Editing an antibody Fv against an XRE-family helix-turn-helix domain

The surface this antibody covers is a patch of short helices and connecting loops, where charged side chains lie among a few hydrophobic ones and stretches of accessible backbone. It belongs to the XRE-family helix-turn-helix domain of a DNA-binding transcriptional regulator from Eubacteriales. All structures and effects on binding described here are computed predictions, not measurements.

Target: MGFPERLVELRTRHGMTQKELAEKLGVSRGTIGMYEIGQRDPDTETIIKLTKIFNVSADYLMGLSDIPNPYKDTTNDSSSNADNEIKPDDNEEYFTISELIAFIKEKRKKKEGK

Starting antibody: VH: EVQLVESGGGLVKPGGSLKLSCTASGFTFSDDTMSWVRQTPEKRLEWVAFIDDNGGDSYYPDTVKGRFTISRDNAENTLYLQMSSLKSEDTAIYYCARDSEPGLDYWGLGTTLTVSS VL: DIQMTQSPSSLSASLGGRVTITCKASQDLYNRLAWYQHKPGKGPRLLIHYASNLQPGIPSRFSGSGSGRDYSFSISNLEPEDVATYYCLQLARGYSFGAGTKLELK

Predicted starting complex, target first:
């Protein structure tokens, strides 16, 4: 399950039409349609907006995790130990928003050959 | 009720050009994305082109990219398909279709393009 | 590319009978599948979307089911107006149509 399927699932679960989501993102309804059939990839700014609209992690949105919001009682930028890094449960890893932006930009460029 | 009426089909020689039109009524044309889909002589249906609601973005499969141009005139409620460098495999019935949330929900009657020497 | 295998290519059935048409996809569609009826001289007519949701105005004798890669379409109580070619369409990754099923009455 990847971004197109996850986007359809999240949008419909929240009771939104494609037009309503397009308005929140500042794009055309046709752009949402193209995202949802995998014909157009969203840019990183759009991914960030979607995580906020649906209150989910970028990992969940991209289909890398089945956990919608894994950030429970974690994240601290204080000088405490290495455990201040954003980490999931023992067997999982997370990205910060900045790391995800960089990863998606690189992946998108490789996929398009640009 | 939604109505889509295609026109402009005909017989064209290989390498030639033709422009199809589709007139829309019964809905707010400027709110919806539109597609062209063709049915080949083998009865296969193939998506050909997509254009967003304001005409800013369009998309094509590799089979027609660079040869076909979809466009729209929202003031005239009209969708267009400009076809050039036509090949025999472009012979088909061409439908315009409304590309809305359940997908391709309303289609026209079709117009026939025959590409033959 | 998602490949769609539609079966059978043609059917012959009696009035009042029941027929079933299948579409199998090369990968999961997550119910992003539609069924169309196509008659000569007309455009395709959307019957069912999201695998099982009947479009407004479509008789309840048309139905759809399935999930994952395997989807079915059925017509019960066949009527003369059901003579047509039927297509599935996947909308999970771009658009790919099944090859079609021609339905005839005996």
């Amino acid at each position: 399950m990847g971004f197109p399927e996850r986007l359809v699932e999240l949008r419909t679960r929240h009771g939104m039409t494609q037009k309503e989501l397009a308005e929140k993102l500042g794009v055309s309804r046709g752009t949402i349609g193209m995202y949802e059939i995998g014909q157009r990839d969203p840019d990183t700014e759009t991914i960030i907006k979607l995580t906020k609209i649906f209150n989910v992690s970028a990992d969940y949105l991209m289909g890398l995790s089945d956990i919608p919001n894994p950030y429970k009682d974690t994240t601290n930028d204080s000088s405490s130990n290495a455990d201040n890094e954003i980490k999931p449960d023992d067997n999982e890893e997370y990205f910060t928003i900045s790391e995800l932006i960089a990863f998606i930009k690189e992946k998108r460029k490789k996929k398009e050959g640009k | 009720e939604v109505q889509l009426v295609e026109s402009g089909g005909g017989l064209v020689k290989p390498g030639g050009s033709l422009k199809l039109s589709c007139t829309a009524s019964g809905f707010t044309f400027s709110d919806d994305t539109m597609s062209w889909v063709r049915q080949t002589p083998e009865k296969r249906l193939e998506w050909v082109a997509f254009i967003d609601d304001n005409g800013g973005d369009s998309y094509y499969p590799d089979t027609v990219k660079g040869r076909f141009t979809i466009s729209r005139d929202n003031a005239e409620n009209t969708l267009y398909l400009q076809m050039s460098s036509l090949k025999s495999e472009d012979t088909a019935i061409y439908y315009c279709a409304r590309d809305s949330e359940p997908g391709l929900d309303y289609w026209g009657l079709g117009t026939t393009l025959t590409v033959s020497s | 590319d998602i490949q769609m295998t539609q079966s059978p290519s043609s059917l012959s059935a009696s009035l009042g009978g029941r027929v079933t048409i299948t579409c199998k996809a090369s990968q999961d569609l997550y119910n992003r599948l539609a069924w169309y009826q196509h008659k000569p001289g007309k455009g395709p007519r959307l019957l069912i979307h999201y695998a099982s949701n009947l479009q407004p105005g479509i008789p309840s004798r048309f139905s759809g089911s399935g999930s994952g890669r395997d989807y079915s379409f059925s017509i019960s109580n066949l009527e003369p107006e059901d003579v047509a070619t039927y297509y599935c369409l996947q909308l999970a990754r771009g658009y790919s149509f099944g090859a079609g099923t021609k339905l005839e009455l005996k």

Numbering runs sequentially along each chain. Antibody residues are marked heavy or light, and all others belong to the target. Each trial edits the template, meaning the best design so far, and is compared with it.

At the start, the heavy chain meets R11, T17, Q18, R29, G30, M34 and R40. The light chain covers the target's amino terminus, along with E36 and I37.

Trial 1, heavy D32N/T33I, is predicted to diminish binding. Both edits are in CDR-H1, where heavy position 32 only grazes R29 before and after. Heavy T33 hydrogen-bonds to R29, whereas isoleucine, lacking a hydroxyl, rests against R29 and G30. Nearby, heavy D53 gains a hydrogen bond to S28 and heavy Y59 loses one to R40. Depriving R29 of a polar partner may be the cost, but the two edits cannot be separated.

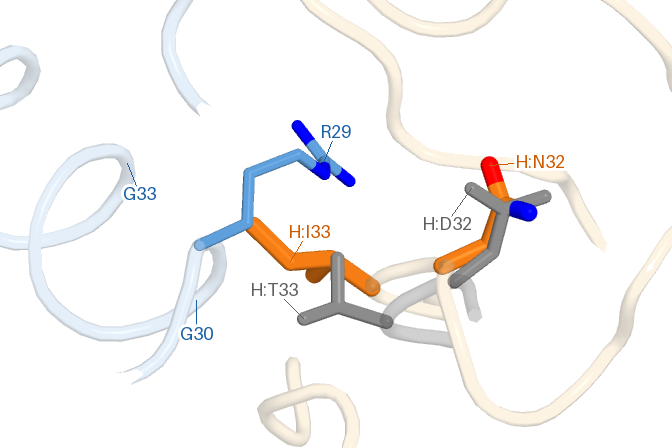
Heavy D32N/T33I beside target R29, G30 and G33, with old side chains gray, new ones orange and target residues blue. Throughout, dashed lines are the polar contacts of just the one model drawn; the text counts only contacts that most of the models share.

Trial 2, light R32T, is strongly disfavored by the calculation. This CDR-L1 arginine lies against V8 and hydrogen-bonds to the backbone of E36. With threonine, no reliable binding arrangement emerges. The short side chain probably cannot span the same gap.

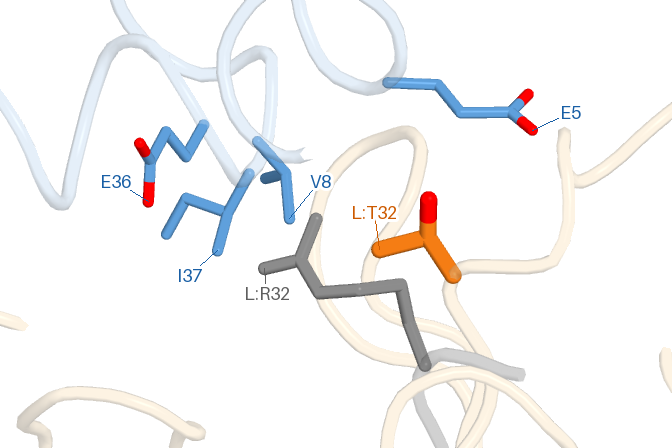
Light R32T with target E5, V8, E36 and I37.

In trial 3, heavy T33S is predicted to boost binding and becomes the template. Serine keeps the hydroxyl and drops the methyl group, yet the modelled hydrogen bond to R29 gives way to a faint touch on G30. The contacts do not explain the gain.

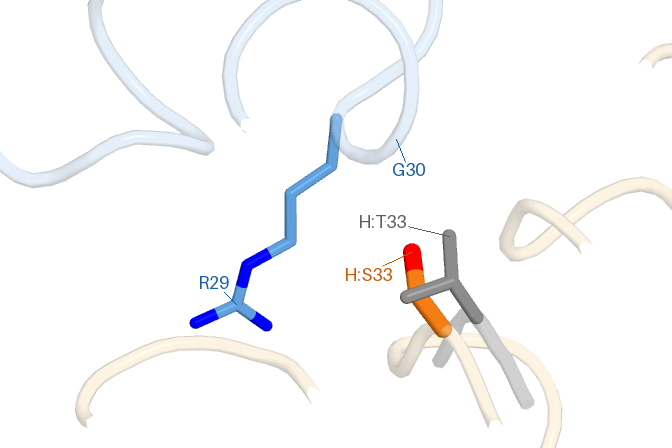
Heavy T33S near target R29 and G30.

Trial 4, heavy E101W, is predicted to diminish binding sharply. From CDR-H3, the glutamate forms a salt bridge with R11, rests against Q18 and hydrogen-bonds to its backbone. The tryptophan variant cannot be placed on the target with confidence, plausibly because a bulky, neutral ring suits neither polar interaction.

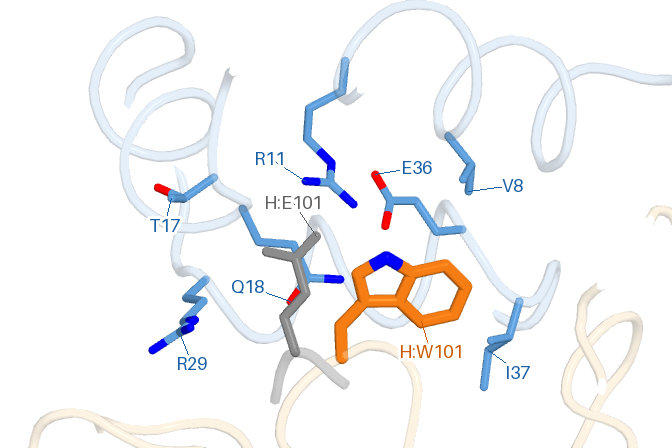
Heavy E101W laid onto the template's pose, among target residues including R11, T17 and Q18.

Trial 5, heavy D53E, is favored by the calculation and is carried forward. In the template, this CDR-H2 aspartate hydrogen-bonds to the backbone of R29 and G30. Glutamate, one methylene longer, keeps those bonds and also lies against S28 and R29. Around it, R29 trades contacts with heavy D31 and D32 for hydrogen bonds to heavy S33 and the backbone of heavy D99. The added reach seems to seat this region better.

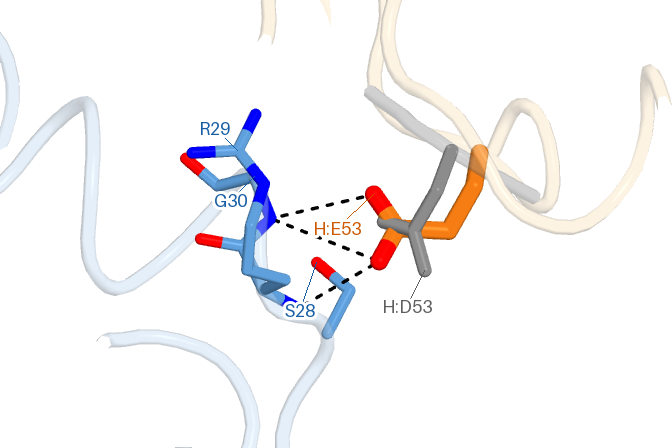
Heavy D53E alongside target S28, R29 and G30.

In trial 6, heavy E53Y is strongly disfavored by the calculation. The glutamate's backbone hydrogen bonds and snug fit give way to an uncertain complex. Tyrosine can hydrogen-bond too, but its rigid ring probably cannot fit where a flexible carboxylate-tipped chain does.

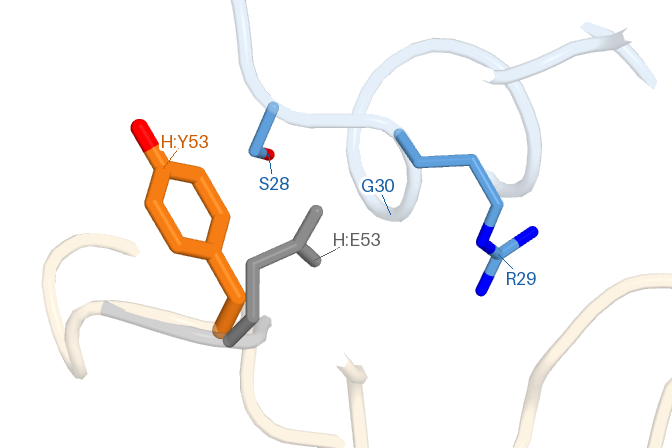
Heavy E53Y laid onto the template's pose, with target S28, R29 and G30.

Trial 7, heavy S100D/light Y95G, is predicted to diminish binding greatly. Heavy S100 in CDR-H3 only brushes R29, and aspartate turns that into a salt bridge. In CDR-L3, however, glycine removes the ring that covers I37 and makes no lasting contact. Lost hydrophobic packing or a looser loop may outweigh the new charge pair, though neither edit is tested alone. An added salt bridge does not guarantee a better design.

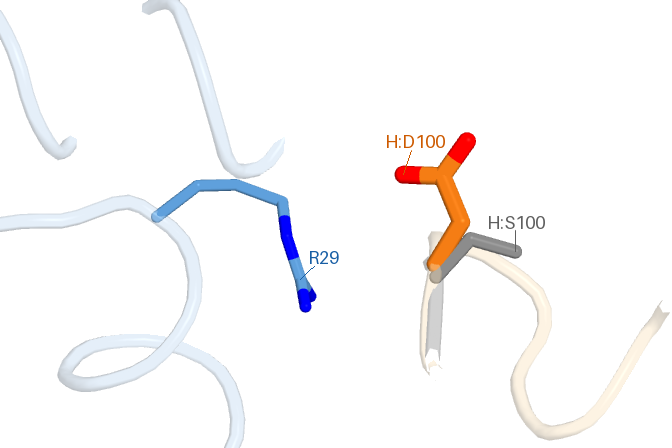
Heavy S100D next to target R29.

Trial 8, heavy S100G, leaves predicted binding about the same, and the template stands. Serine skims R29, while glycine skims Q18 and R29, which suggests that the serine side chain contributes little.

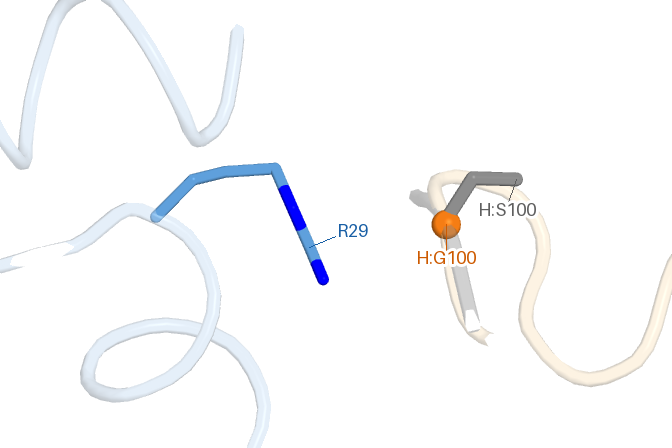
Heavy S100G next to target R29.

Trial 9, heavy S58T/P102I, is predicted to boost binding, and both edits join the template. Neither site, in CDR-H2 and CDR-H3 respectively, has a persistent target contact before or after. Their neighbors change instead: heavy D57 gains a hydrogen bond to T31, heavy Y59 gains one to Q39 while losing its packing against R40, and heavy E101 leaves T17. The effect may work through loop shape, and it cannot be assigned to either edit.

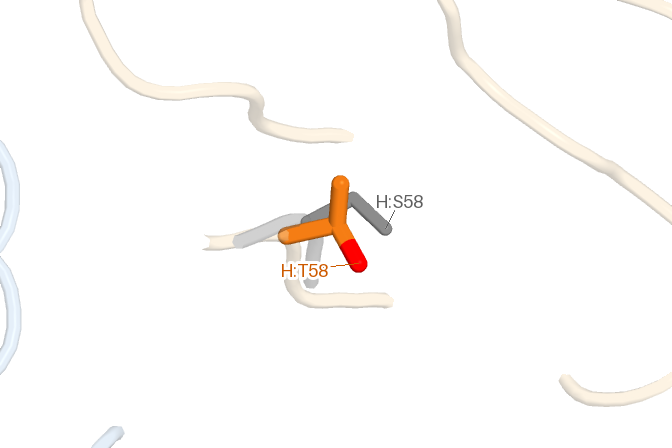
Heavy S58T, with no target residue close enough to be drawn.

In trial 10, heavy S33I/E53D is disfavored by the calculation. Isoleucine again replaces a hydrogen bond to R29 with nonpolar contact at R29 and G30. The shorter aspartate, meanwhile, loses the glutamate's hold on their backbone. Either loss could account for the result.

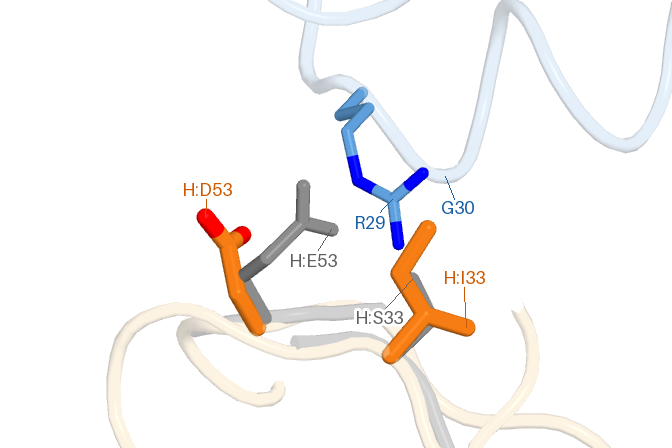
Heavy S33I/E53D with target R29 and G30, the old binder laid onto the new pose.

Trial 11, light G94N, is predicted to diminish binding substantially. This CDR-L3 position keeps its backbone-to-backbone hydrogen bond with I37, and asparagine adds packing and a hydrogen bond at Q39. However, Q39 loses its contact with heavy W47 and its hydrogen bond to heavy Y59. The new side chain may displace better partners, or strain a turn that needs glycine's flexibility.

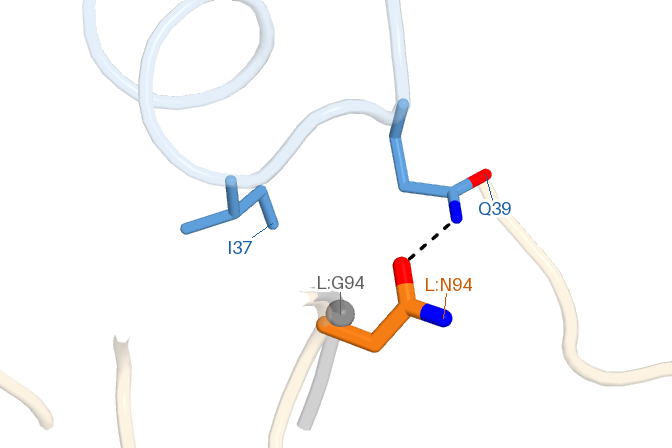
Light G94N beside target I37 and Q39.

Trial 12, heavy F50T/S100D, is heavily disfavored by the calculation. In the template, heavy F50 in CDR-H2 lies across G30 and M34, while heavy S100 hardly reaches R29. The variant has no dependable placement. Losing an aromatic face suited to glycine and methionine is a plausible cause, but heavy S100D, also present in trial 7, may share the blame.

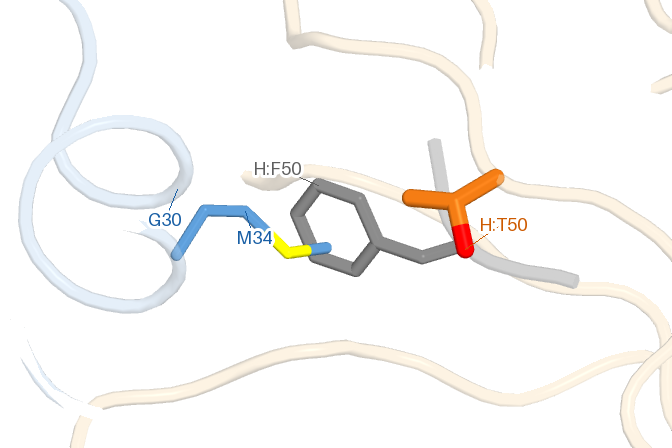
Heavy F50T with target G30 and M34.

In trial 13, heavy E53T/light L91T is predicted to diminish binding severely. The complex becomes too uncertain for new contacts to be read. Threonine is probably too short to replace the glutamate at the backbone of R29 and G30. Light L91 makes only glancing contact with E36 and I37, but it could support CDR-L3, so the cause stays unresolved.

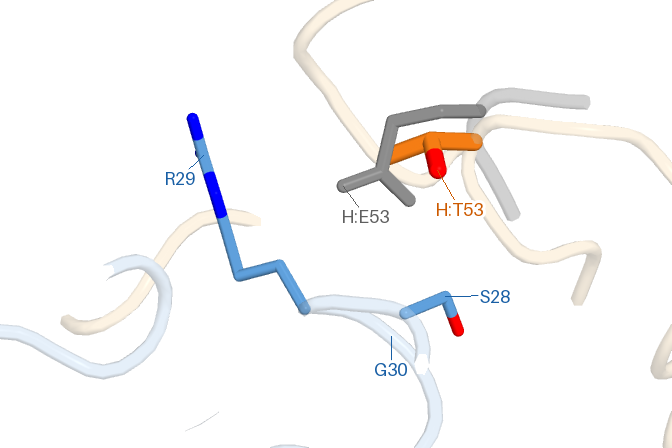
Heavy E53T near target S28, R29 and G30.

Trial 14, heavy E53W, is disfavored by the calculation by a wide margin. Like tyrosine, tryptophan removes the carboxylate that bonds to the backbone of R29 and G30, and it yields no convincing bound structure. Together, these variants suggest that the site does not accept aromatic bulk.

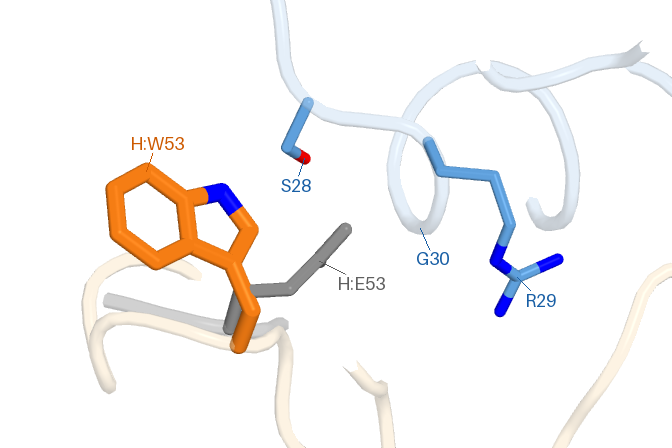
Heavy E53W near target S28, R29 and G30.

Trial 15, heavy Y59S, is roughly neutral in the calculation and is not kept. This CDR-H2 tyrosine rests against M34 and Q39 and hydrogen-bonds to Q39. Serine loses the packing but retains a hydrogen bond there, and the backbone of heavy T58 picks up another to R40, which may compensate.

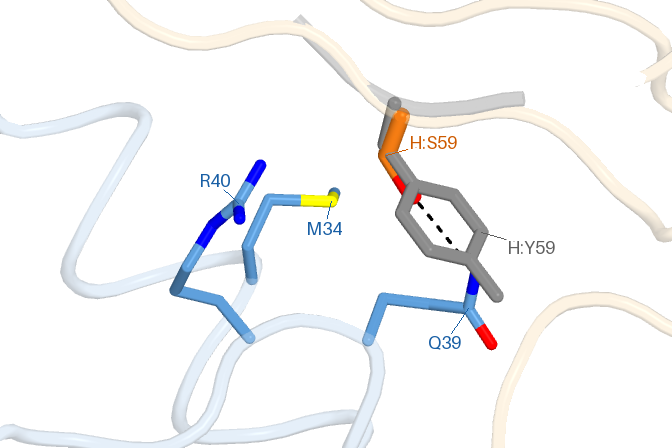
Heavy Y59S with target M34, Q39 and R40.

Trial 16, heavy S33I/T58A, is predicted to diminish binding steeply. Isoleucine once more exchanges the hydrogen bond to R29 for packing against R29 and G30. Heavy position 58 stays clear of the target, yet heavy D57 loses its bond to T31, and heavy W47 and D52 lose packing at Q39 and S28. Every variant with heavy I33 fares worse, which casts suspicion on it, although it always comes with another edit.

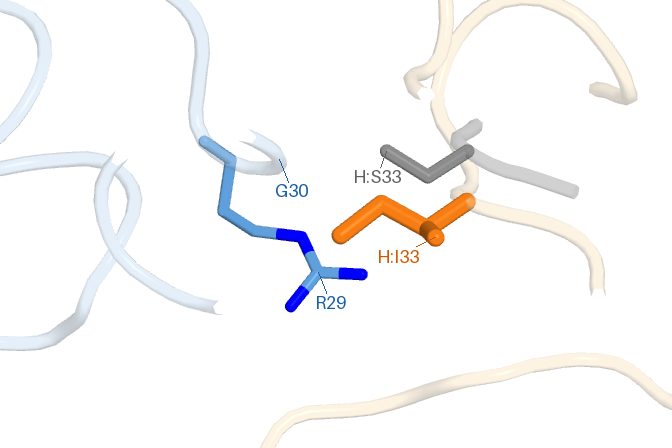
Heavy S33I beside target R29 and G30.

The best design overall is the template from trial 9, carrying heavy T33S/D53E/S58T/P102I with an unchanged light chain. It is predicted to bind far better than the starting antibody, and its interface is modelled with confidence.

Final antibody: VH: EVQLVESGGGLVKPGGSLKLSCTASGFTFSDDSMSWVRQTPEKRLEWVAFIDENGGDTYYPDTVKGRFTISRDNAENTLYLQMSSLKSEDTAIYYCARDSEIGLDYWGLGTTLTVSS VL: DIQMTQSPSSLSASLGGRVTITCKASQDLYNRLAWYQHKPGKGPRLLIHYASNLQPGIPSRFSGSGSGRDYSFSISNLEPEDVATYYCLQLARGYSFGAGTKLELK

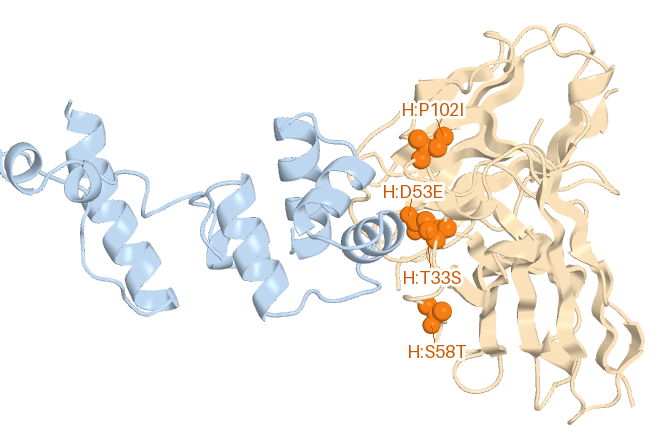
The whole final complex, with the target pale blue, the binder pale orange and side chains that differ from the start as orange spheres.

Against this target, the predictions favor closely fitted polar partners around S28, R29 and G30: a small hydroxyl side chain at heavy 33 and glutamate at heavy 53. They favor an acid at heavy 101 for R11 and Q18, and a long hydrogen-bond donor at light 32 for the E36 backbone. The preferred design also keeps aromatic rings at heavy 50 over G30 and M34 and at light 95 over I37, though the evidence comes from paired edits. Salt bridges from heavy D57 to R40 and light R93 to E5 persist but are untested. Heavy T58 and I102 are favored as a pair without direct contact, while heavy 59 tolerates serine and heavy 100 tolerates glycine.

The predictions argue against aromatic bulk at heavy 53 or 101, shortening light R32 to threonine, and replacing light G94 with asparagine. Less certainly, they also argue against isoleucine at heavy 33 and aspartate at heavy 100, even where these make new contacts.